# Nanobody mutations against a 4-oxalocrotonate tautomerase-like protein

The target, a 4-oxalocrotonate tautomerase-like domain-containing protein from Piscirickettsiaceae, possibly one domain of it: MPLIQITLPETALDESQQAQLAQQATDILLSLEGMATNPKARRLTWTYFQTHPKNAFYIGGEGNQPHPHYRVDVTVFAKTLTAEKKGALTRQLTDAVLDIEGSDHNMLNAARIWVMIHEIEEGNWGGAGQIYSMENLRKLLS

The starting binder, a nanobody: EVQLVESGGGVVQPGGSLRLSCVASRIIPRLNYAAWYRQTPGNQRDWLATIFVNDNTSYADSVKGRFTVSRDNAKNTVYLQMNSLRPEDTALYYCRDLENDYWGQGTLVTVSS

Predicted complex (target, then binder):
């Protein structure tokens, strides 16, 4: 049920690294939702990679940055993650990107990853031509 | 206070095998999301393998096919089975609890002829 969108420079991660990140991001999010072993929940967890040219990224108006920066957008139903779980999600996704990128877990490298959490109110998420309610989703996932 | 203890390191000849253990203290009731790293002097720690609560695993390309991460929840332990060891595998090996953000102190592996 979550949507994960990862924006990164082209060439930052190869196809194998992207596949590993998609797997790790899915496992991180499902674990925080208590759904890590639920195959139906896994089939409703989508990951997109959205690449941009290296010259399409600027910091403070300056281009040609020496290190890739990542934007991770996570979309979930409202009230499915507590503040503590949002903190854990942010930390764990950051660690996963750095592991796969092959970088140290320090603040300078961690600062190259932003995690944004978008909450969708019940009634506003449609799939298969219907609105997913929390009640209908619970039945579907059981 | 020590949360994670690695063991099983030692000296081994090229082509040999070792199994590393990472035992969690009672403050960590379960190692749900854990990883192994290694570090040589003067270099960063390199990620090797990750294990998730559902036993899904992920491996760095440099060790894929030679190293296997596994878990025994009854012993609150995560393992790294290392086969076909090479001199470049010589390093200090760390485990990390990625859920609670704890690091172990490391166990030394030396691969030499």
């Amino acid at each position: 049920m979550p949507l994960i969108q990862i924006t990164l420079p082209e060439t930052a991660l190869d196809e194998s690294q992207q596949a590993q990140l998609a797997q790790q991001a899915t496992d991180i999010l499902l674990s925080l939702e208590g759904m890590a072993t639920n195959p139906k929940a896994r089939r409703l967890t989508w990951t997109y990679f959205q690449t941009h040219p290296k010259n399409a990224f600027y910091i403070g108006g300056e281009g040609n940055q020496p290190h890739p920066h990542y934007r991770v957008d996570v979309t979930v139903f409202a009230k499915t993650l507590t503040a503590e779980k949002k903190g854990a999600l942010t930390r764990q996704l950051t660690d996963a990107v750095l592991d796969i990128e092959g970088s140290d877990h320090n603040m300078l490298n961690a600062a190259r990853i932003w995690v944004m959490i978008h909450e969708i109110e019940e009634g506003n998420w449609g799939g298969a031509g219907q609105i997913y309610s929390m009640e209908n989703l619970r039945k579907l996932l059981s | 206070e020590v949360q994670l203890v690695e063991s099983g390191g030692g000296v081994v000849q090229p082509g040999g095998s070792l199994r590393l253990s990472c035992v969690a203290s009672r403050i960590i009731p379960r190692l749900n999301y854990a990883a192994w790293y290694r570090q040589t002097p003067g270099n960063q720690r390199d990620w090797l393998a990750t294990i998730f609560v559902n036993d899904n695993t992920s491996y760095a390309d440099s060790v894929k096919g030679r190293f296997t991460v596994s878990r025994d929840n009854a012993k609150n332990t995560v393992y790294l089975q290392m086969n076909s060891l090479r001199p470049e595998d010589t390093a200090l090996y760390y485990c990390r609890d990625l859920e609670n953000d704890y690091w172990g102190q490391g166990t030394l592996v030396t691969v030499s002829s």

The site spans the target's helical stretches from Gln20 to Ser31 and Arg91 to Asp99, along with Arg42 and loops at Ala36–Thr37 and Gly102–His105. Numbering runs sequentially along each chain rather than by an antibody scheme.

All structures and binding effects here are computed, not measured, and may be mistaken. Each step mutates the nanobody and is compared with the template, the best design so far.

## 1. What does serine 58 to aspartate do?

It comes out far behind in the prediction. In the binder's CDR2 loop, Ser58 hydrogen-bonds to the target's Gln20 and Gln24. Aspartate could also bond to these amides, but the variant has no reliable placement on the target, leaving the cause unclear.

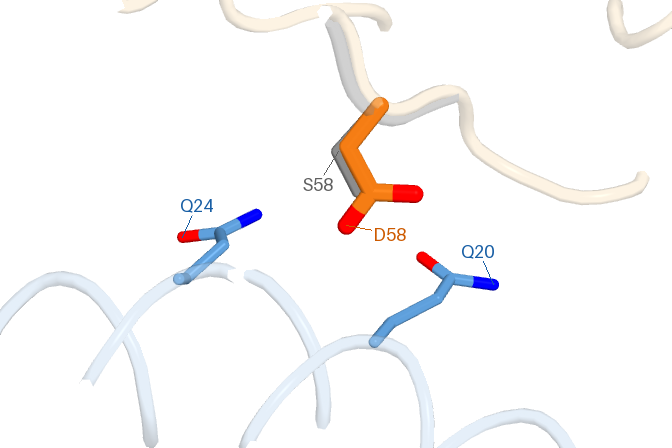
Serine 58 to aspartate, overlaid on the earlier pose near Gln20 and Gln24, with the old side chain gray, the new orange and target residues blue. Each close-up shows one of several predicted models, with close polar atoms joined by dashes; the text follows the consensus of the predictions, so the two can differ.

## 2. How does asparagine 56 to arginine fare?

The variant comes out behind in the prediction. Asn56, in CDR2, hydrogen-bonds to the target's Asp27. Arginine still touches Asp27 but loses that bond and approaches the target's Arg42, probably bringing repulsion. The binder's Asp61 also nears a like charge, the target's Asp14.

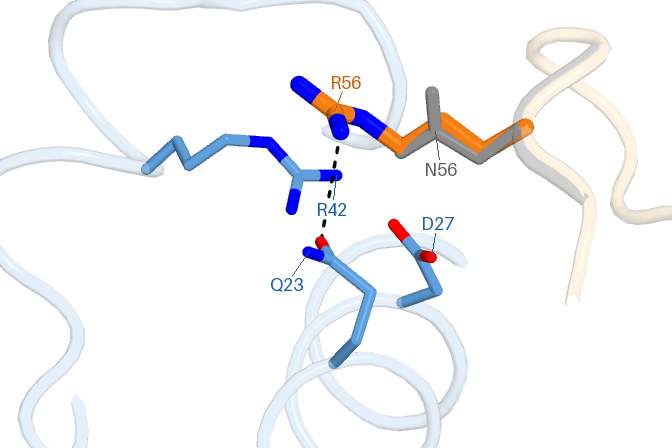
Asparagine 56 to arginine, with the target's Gln23, Asp27 and Arg42.

## 3. What about aspartate 101 to glutamate?

This mutation comes out ahead in the prediction and enters the template. In CDR3, Asp101 only rests against the target's Arg91. Glutamate, one carbon longer, forms a salt bridge with it, which likely explains the gain.

Elsewhere, the binder's Arg45 gains a salt bridge to the target's Asp104, while Arg96 loses its bridge to the target's Asp95. The binder's Ser58 and Leu98 give up hydrogen bonds to Gln20 and Arg91, respectively.

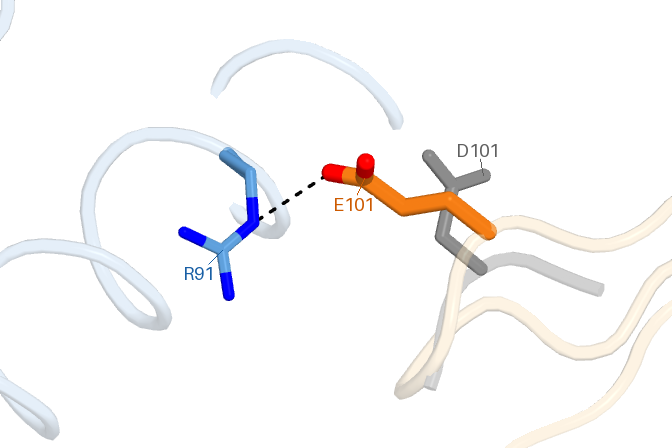
Aspartate 101 to glutamate, with the target's Arg91.

## 4. How does serine 58 to aspartate do on this template?

Again it comes out far behind in the prediction. Ser58 here bonds to and lies against the target's Gln24. With aspartate, the complex cannot be modelled with confidence, so no new contacts explain the loss.

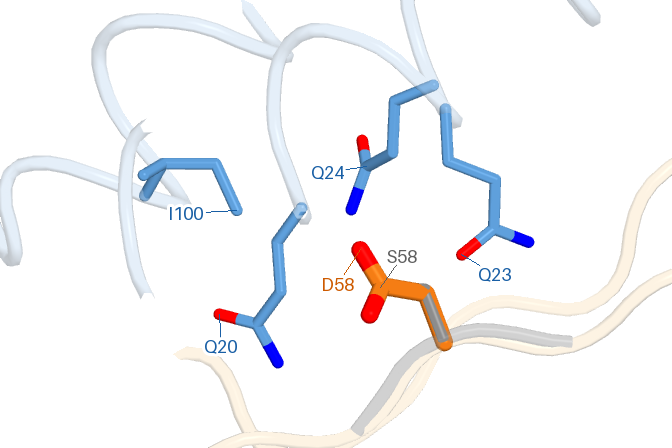
Serine 58 to aspartate, overlaid on the earlier pose near the target's Gln20, Gln23, Gln24 and Ile100.

## 5. What follows from leucine 98 to alanine?

The prediction stays about level, and the template stands. Leu98, in CDR3, leans on the target's Asp95, whereas alanine merely grazes the target's Gln92. A hydrocarbon side chain beside a carboxylate probably contributes little. The binder's Arg96 regains its bridge to Asp95 but loses a hydrogen bond to the target's His105.

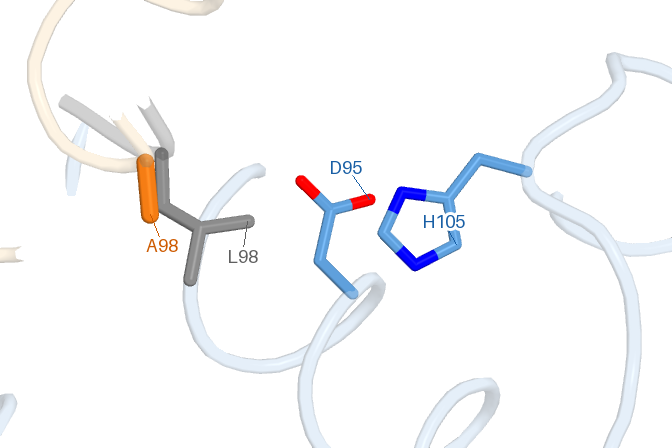
Leucine 98 to alanine, with the target's Asp95 and His105.

## 6. What if asparagine 54 to serine, serine 58 to aspartate and leucine 98 to arginine are combined?

Together they come out ahead in the prediction, and all three join the template. In CDR2, Ser54 keeps asparagine's hydrogen bond to the target's Asp27 and its contact with Ala36, though not the bond to Ala36's backbone. Asp58 bonds to the target's Gln20 as well as Gln24.

Arg98 trades leucine's packing for a salt bridge to the target's Asp99 and a hydrogen bond to the backbone of Gln92, a plausible match for this acidic patch. The binder's Arg96 recovers its bridge to Asp95, while Arg45 loses its bridge to Asp104. No single mutation can be credited, and since Asp58 alone fared badly, its effect apparently depends on the accompanying changes.

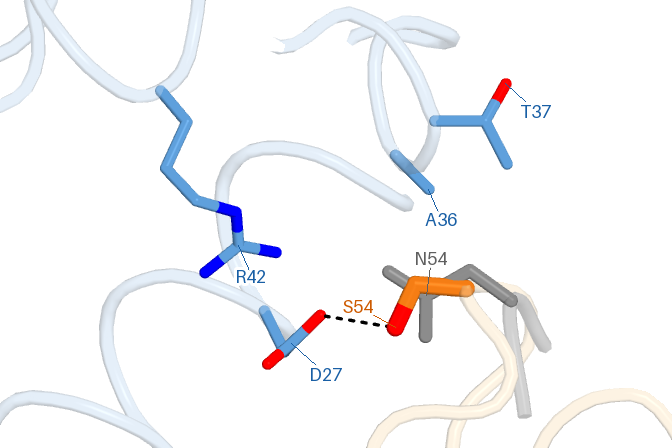
Asparagine 54 to serine, with the target's Asp27, Ala36, Thr37 and Arg42.

## 7. How do aspartate 58 to tyrosine, tyrosine 59 to leucine and arginine 98 to histidine fare?

They come out roughly even in the prediction, so the template stays. Tyr58 gives up aspartate's glutamine bonds, lies along the target's Gln23, Gln24 and Asp27, and hydrogen-bonds to Asp27 and Arg42. Leu59 preserves the bond to the target's Gln20, which uses the binder's backbone. His98 swaps arginine's contacts for a hydrogen bond to the target's Asp95. Gains and losses may cancel.

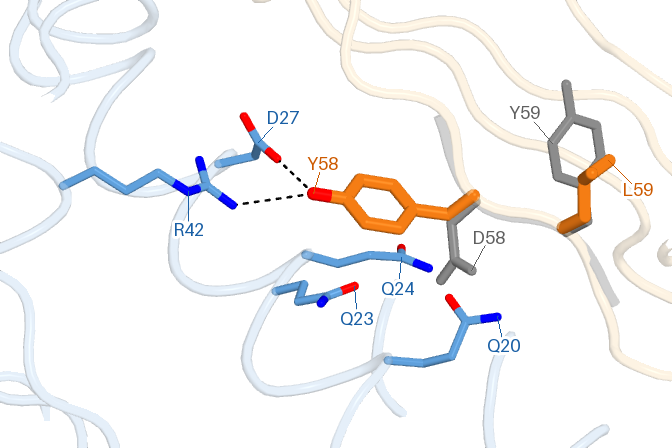
Aspartate 58 to tyrosine and tyrosine 59 to leucine, with the target's Gln20, Gln23, Gln24, Asp27 and Arg42.

## 8. What comes of aspartate 58 to serine, arginine 98 to leucine and glutamate 101 to glycine?

The prediction puts this variant far behind. Ser58 and Leu98 only brush the target, and Gly101 makes no lasting contact. The bonds to the target's Gln20 and Gln24 and the salt bridges to its Asp99 and Arg91 all go, and their combined loss is the likely cause.

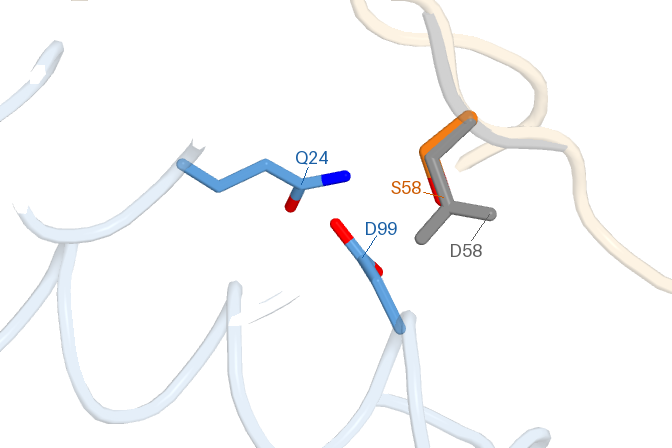
Aspartate 58 to serine, with the old binder overlaid on the new pose near the target's Gln24 and Asp99.

## 9. What does tyrosine 33 to aspartate do?

It comes out well behind in the prediction. Tyr33, in CDR1, nestles against the target's Ile28 and Gln92. The variant has no dependable pose, but a short, charged side chain is presumably a poor substitute for a broad ring beside isoleucine.

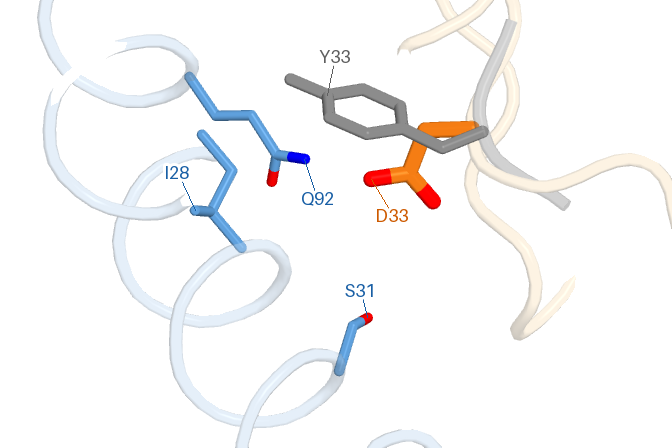
Tyrosine 33 to aspartate, overlaid on the earlier pose near the target's Ile28, Ser31 and Gln92.

## 10. What about tyrosine 33 to phenylalanine, phenylalanine 52 to valine and valine 53 to isoleucine?

These come out far behind in the prediction. In the template, CDR2's Phe52 covers the target's Gln24 and Asp27, and Val53 touches its Ser31. The mutations remove Tyr33's hydroxyl, shrink position 52 and enlarge position 53. With the variant's placement uncertain, none can be singled out.

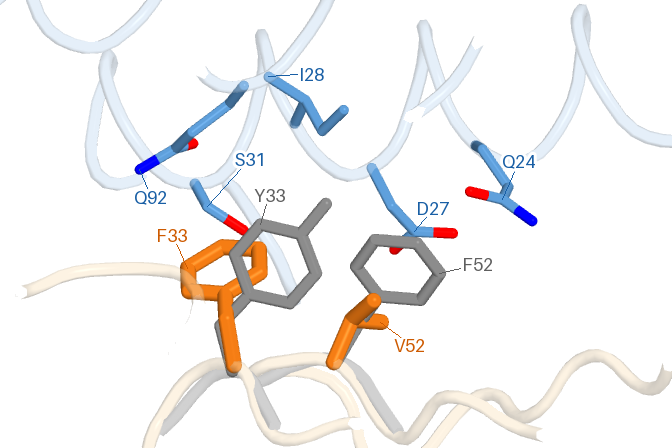
Tyrosine 33 to phenylalanine and phenylalanine 52 to valine, overlaid on the earlier pose near the target's Gln24, Asp27, Ile28 and Gln92.

## 11. How do phenylalanine 52 to leucine, serine 54 to isoleucine and arginine 96 to glutamate do?

In the prediction they come out a long way behind, with no trustworthy pose. Position 52 loses its ring, and position 54 the hydroxyl that bonds to the target's Asp27. CDR3's Arg96 had paired with the target's Asp95 and His105, and glutamate there might repel Asp95. Any of these could contribute.

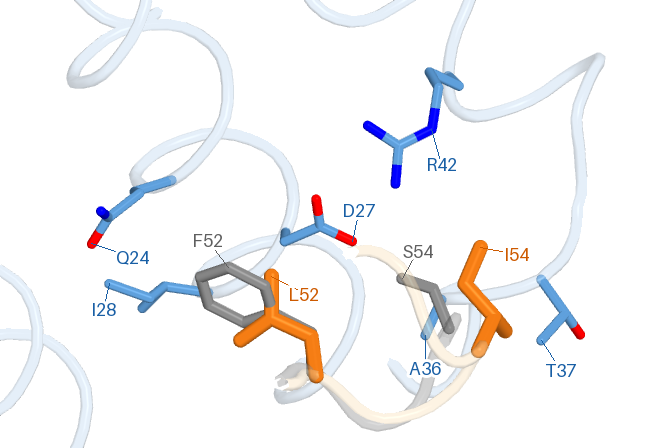
Serine 54 to isoleucine and phenylalanine 52 to leucine, overlaid on the earlier pose near the target's Gln24, Asp27 and Ala36.

## 12. What follows from arginine 96 to isoleucine, arginine 98 to tyrosine and glutamate 101 to isoleucine?

This combination comes out far behind in the prediction. The original CDR3 residues form salt bridges with the target's Asp95, Asp99 and Arg91, respectively. No convincing pose emerges with their neutral replacements, suggesting that charge pairing helps anchor the loop.

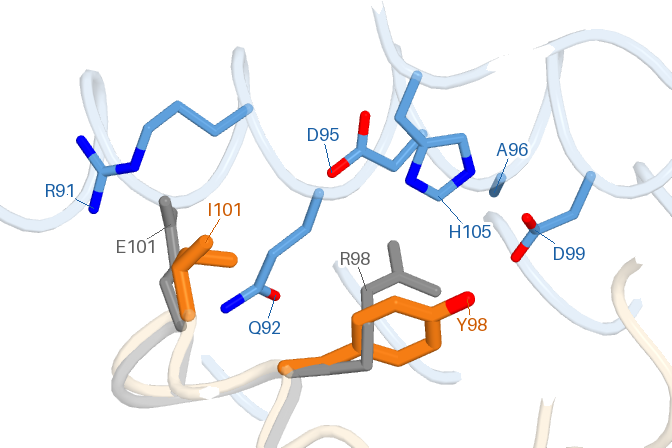
Arginine 98 to tyrosine and glutamate 101 to isoleucine, overlaid on the earlier pose near the target's Arg91, Asp95 and Asp99.

## 13. What happens with tyrosine 33 to arginine, serine 54 to isoleucine and aspartate 58 to tyrosine?

The prediction leaves them far behind. Arg33 hydrogen-bonds to the target's Gln92 but abandons Ile28. Ile54 touches the target's Ala36 and Thr37 without serine's bond to Asp27, while Tyr58 bonds to Asp27 instead of the glutamines. Tyr58 was tolerated in step 7, so positions 33 and 54 are the likelier culprits.

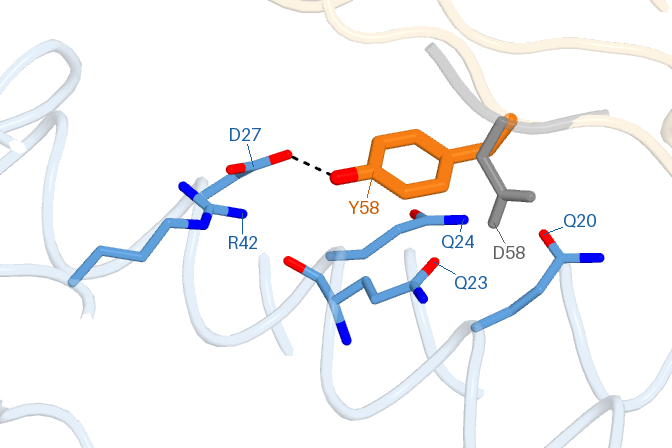
Aspartate 58 to tyrosine, with the target's Gln20, Gln23, Gln24, Asp27 and Arg42.

## 14. How does tyrosine 33 to valine fare?

Valine comes out far behind in the prediction. It loses the target's Ile28 and scarcely reaches Gln92. Being hydrophobic seems insufficient here without tyrosine's size and shape.

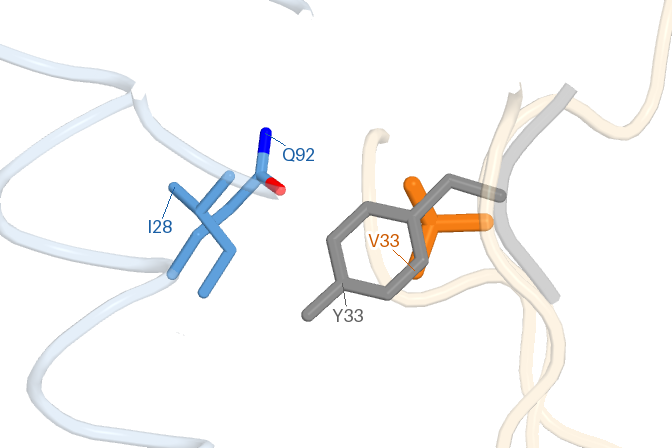
Tyrosine 33 to valine, with the target's Ile28 and Gln92.

## 15. What does arginine 98 to lysine do?

The prediction is essentially unchanged, and the template keeps arginine. Lysine retains the salt bridge to the target's Asp99 but drops the hydrogen bond to Gln92's backbone, which therefore looks dispensable.

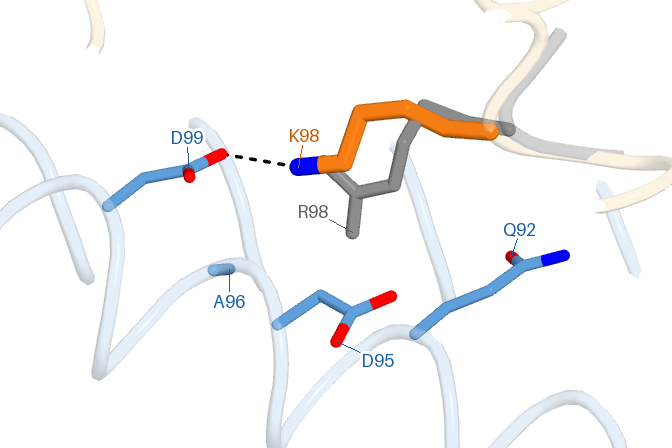
Arginine 98 to lysine, with the target's Gln92, Asp95, Ala96 and Asp99.

## 16. What about phenylalanine 52 to glutamine, arginine 98 to lysine and glutamate 99 to lysine?

They come out far behind in the prediction, without a credible pose. Lys98 alone made little difference, so suspicion falls on losing Phe52's ring over the target's Gln24 and Asp27, or on reversing the charge of the binder's Glu99, which only skims the target's Gln92.

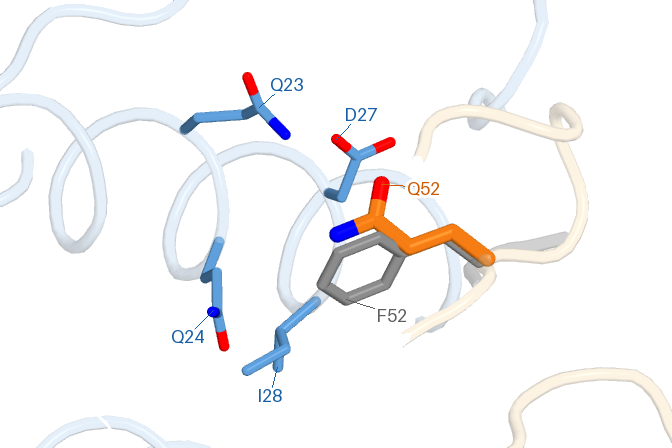
Phenylalanine 52 to glutamine, overlaid on the earlier pose near the target's Gln23, Gln24, Asp27 and Ile28.

## 17. What comes of serine 54 to threonine, arginine 98 to leucine and glutamate 101 to glutamine?

The variant comes out far behind in the prediction and docks differently. Thr54 now meets the target's Asn106, Leu98 its Pro66, and Gln101 its Ile59, Glu62 and Gln65. Removing the charges that paired with the target's Asp99 and Arg91 may undermine the original pose, though threonine could also contribute.

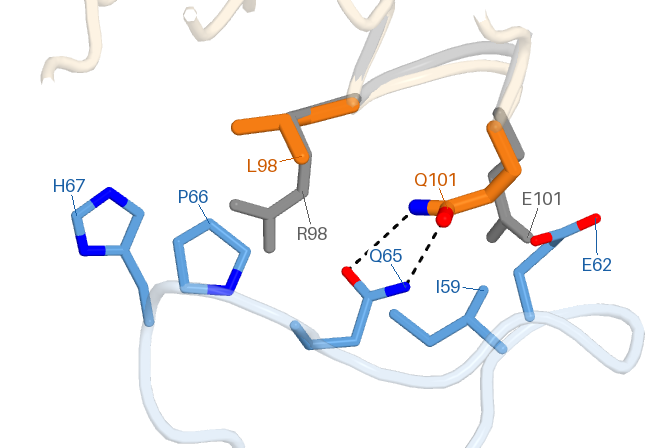
Arginine 98 to leucine and glutamate 101 to glutamine, with the old binder overlaid on the new pose near the target's Ile59, Glu62, Gln65 and Pro66.

## 18. How does tyrosine 33 to histidine fare?

Histidine comes out far behind in the prediction. The pose shifts, and His33 leaves the target's Ile28 and Gln92, just grazing Arg42. The binder's Arg98 also loses its bond to Gln92's backbone. A smaller, more polar ring apparently cannot fill tyrosine's place.

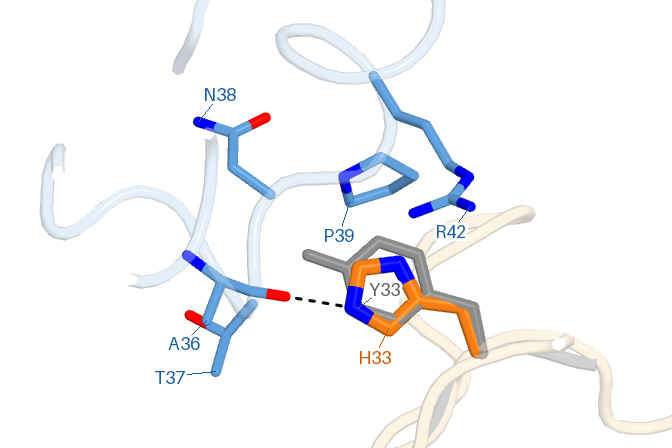
Tyrosine 33 to histidine, with the old binder overlaid on the new pose near the target's Ala36, Thr37 and Arg42.

## Which design is best overall?

The template from step 6 comes out far ahead of the start in the prediction, with a confidently modelled interface. It carries asparagine 54 to serine, serine 58 to aspartate, leucine 98 to arginine and aspartate 101 to glutamate.

Its sequence: EVQLVESGGGVVQPGGSLRLSCVASRIIPRLNYAAWYRQTPGNQRDWLATIFVSDNTDYADSVKGRFTVSRDNAKNTVYLQMNSLRPEDTALYYCRDRENEYWGQGTLVTVSS

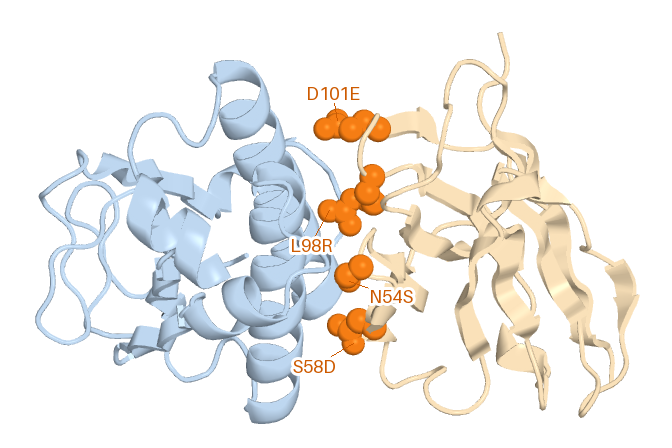
The final complex, with the target pale blue, the binder pale orange and side chains that differ from the start as orange spheres.

## What does this target want from a binder?

The predictions favor tyrosine at binder position 33, against the target's Ile28 and Gln92; aspartate, valine and histidine each lose heavily. Phe52 also seems worth keeping, though it was only changed alongside other residues.

In CDR2, they favor small hydrogen-bonding side chains at 54 and 56 for the target's Asp27, and disfavor arginine at 56, near the target's Arg42. Position 58 accepts aspartate or tyrosine in some combinations, but aspartate should not be introduced alone.

In CDR3, they favor complementary charges: Arg96 for the target's Asp95, arginine or lysine at 98 for its Asp99, and the reach of Glu101 for its Arg91. Removing several of these charges together is best avoided. The framework's Tyr37, Gln44 and Trp47 complete the modelled interface along the target's Asp99 to His105, but remain untested.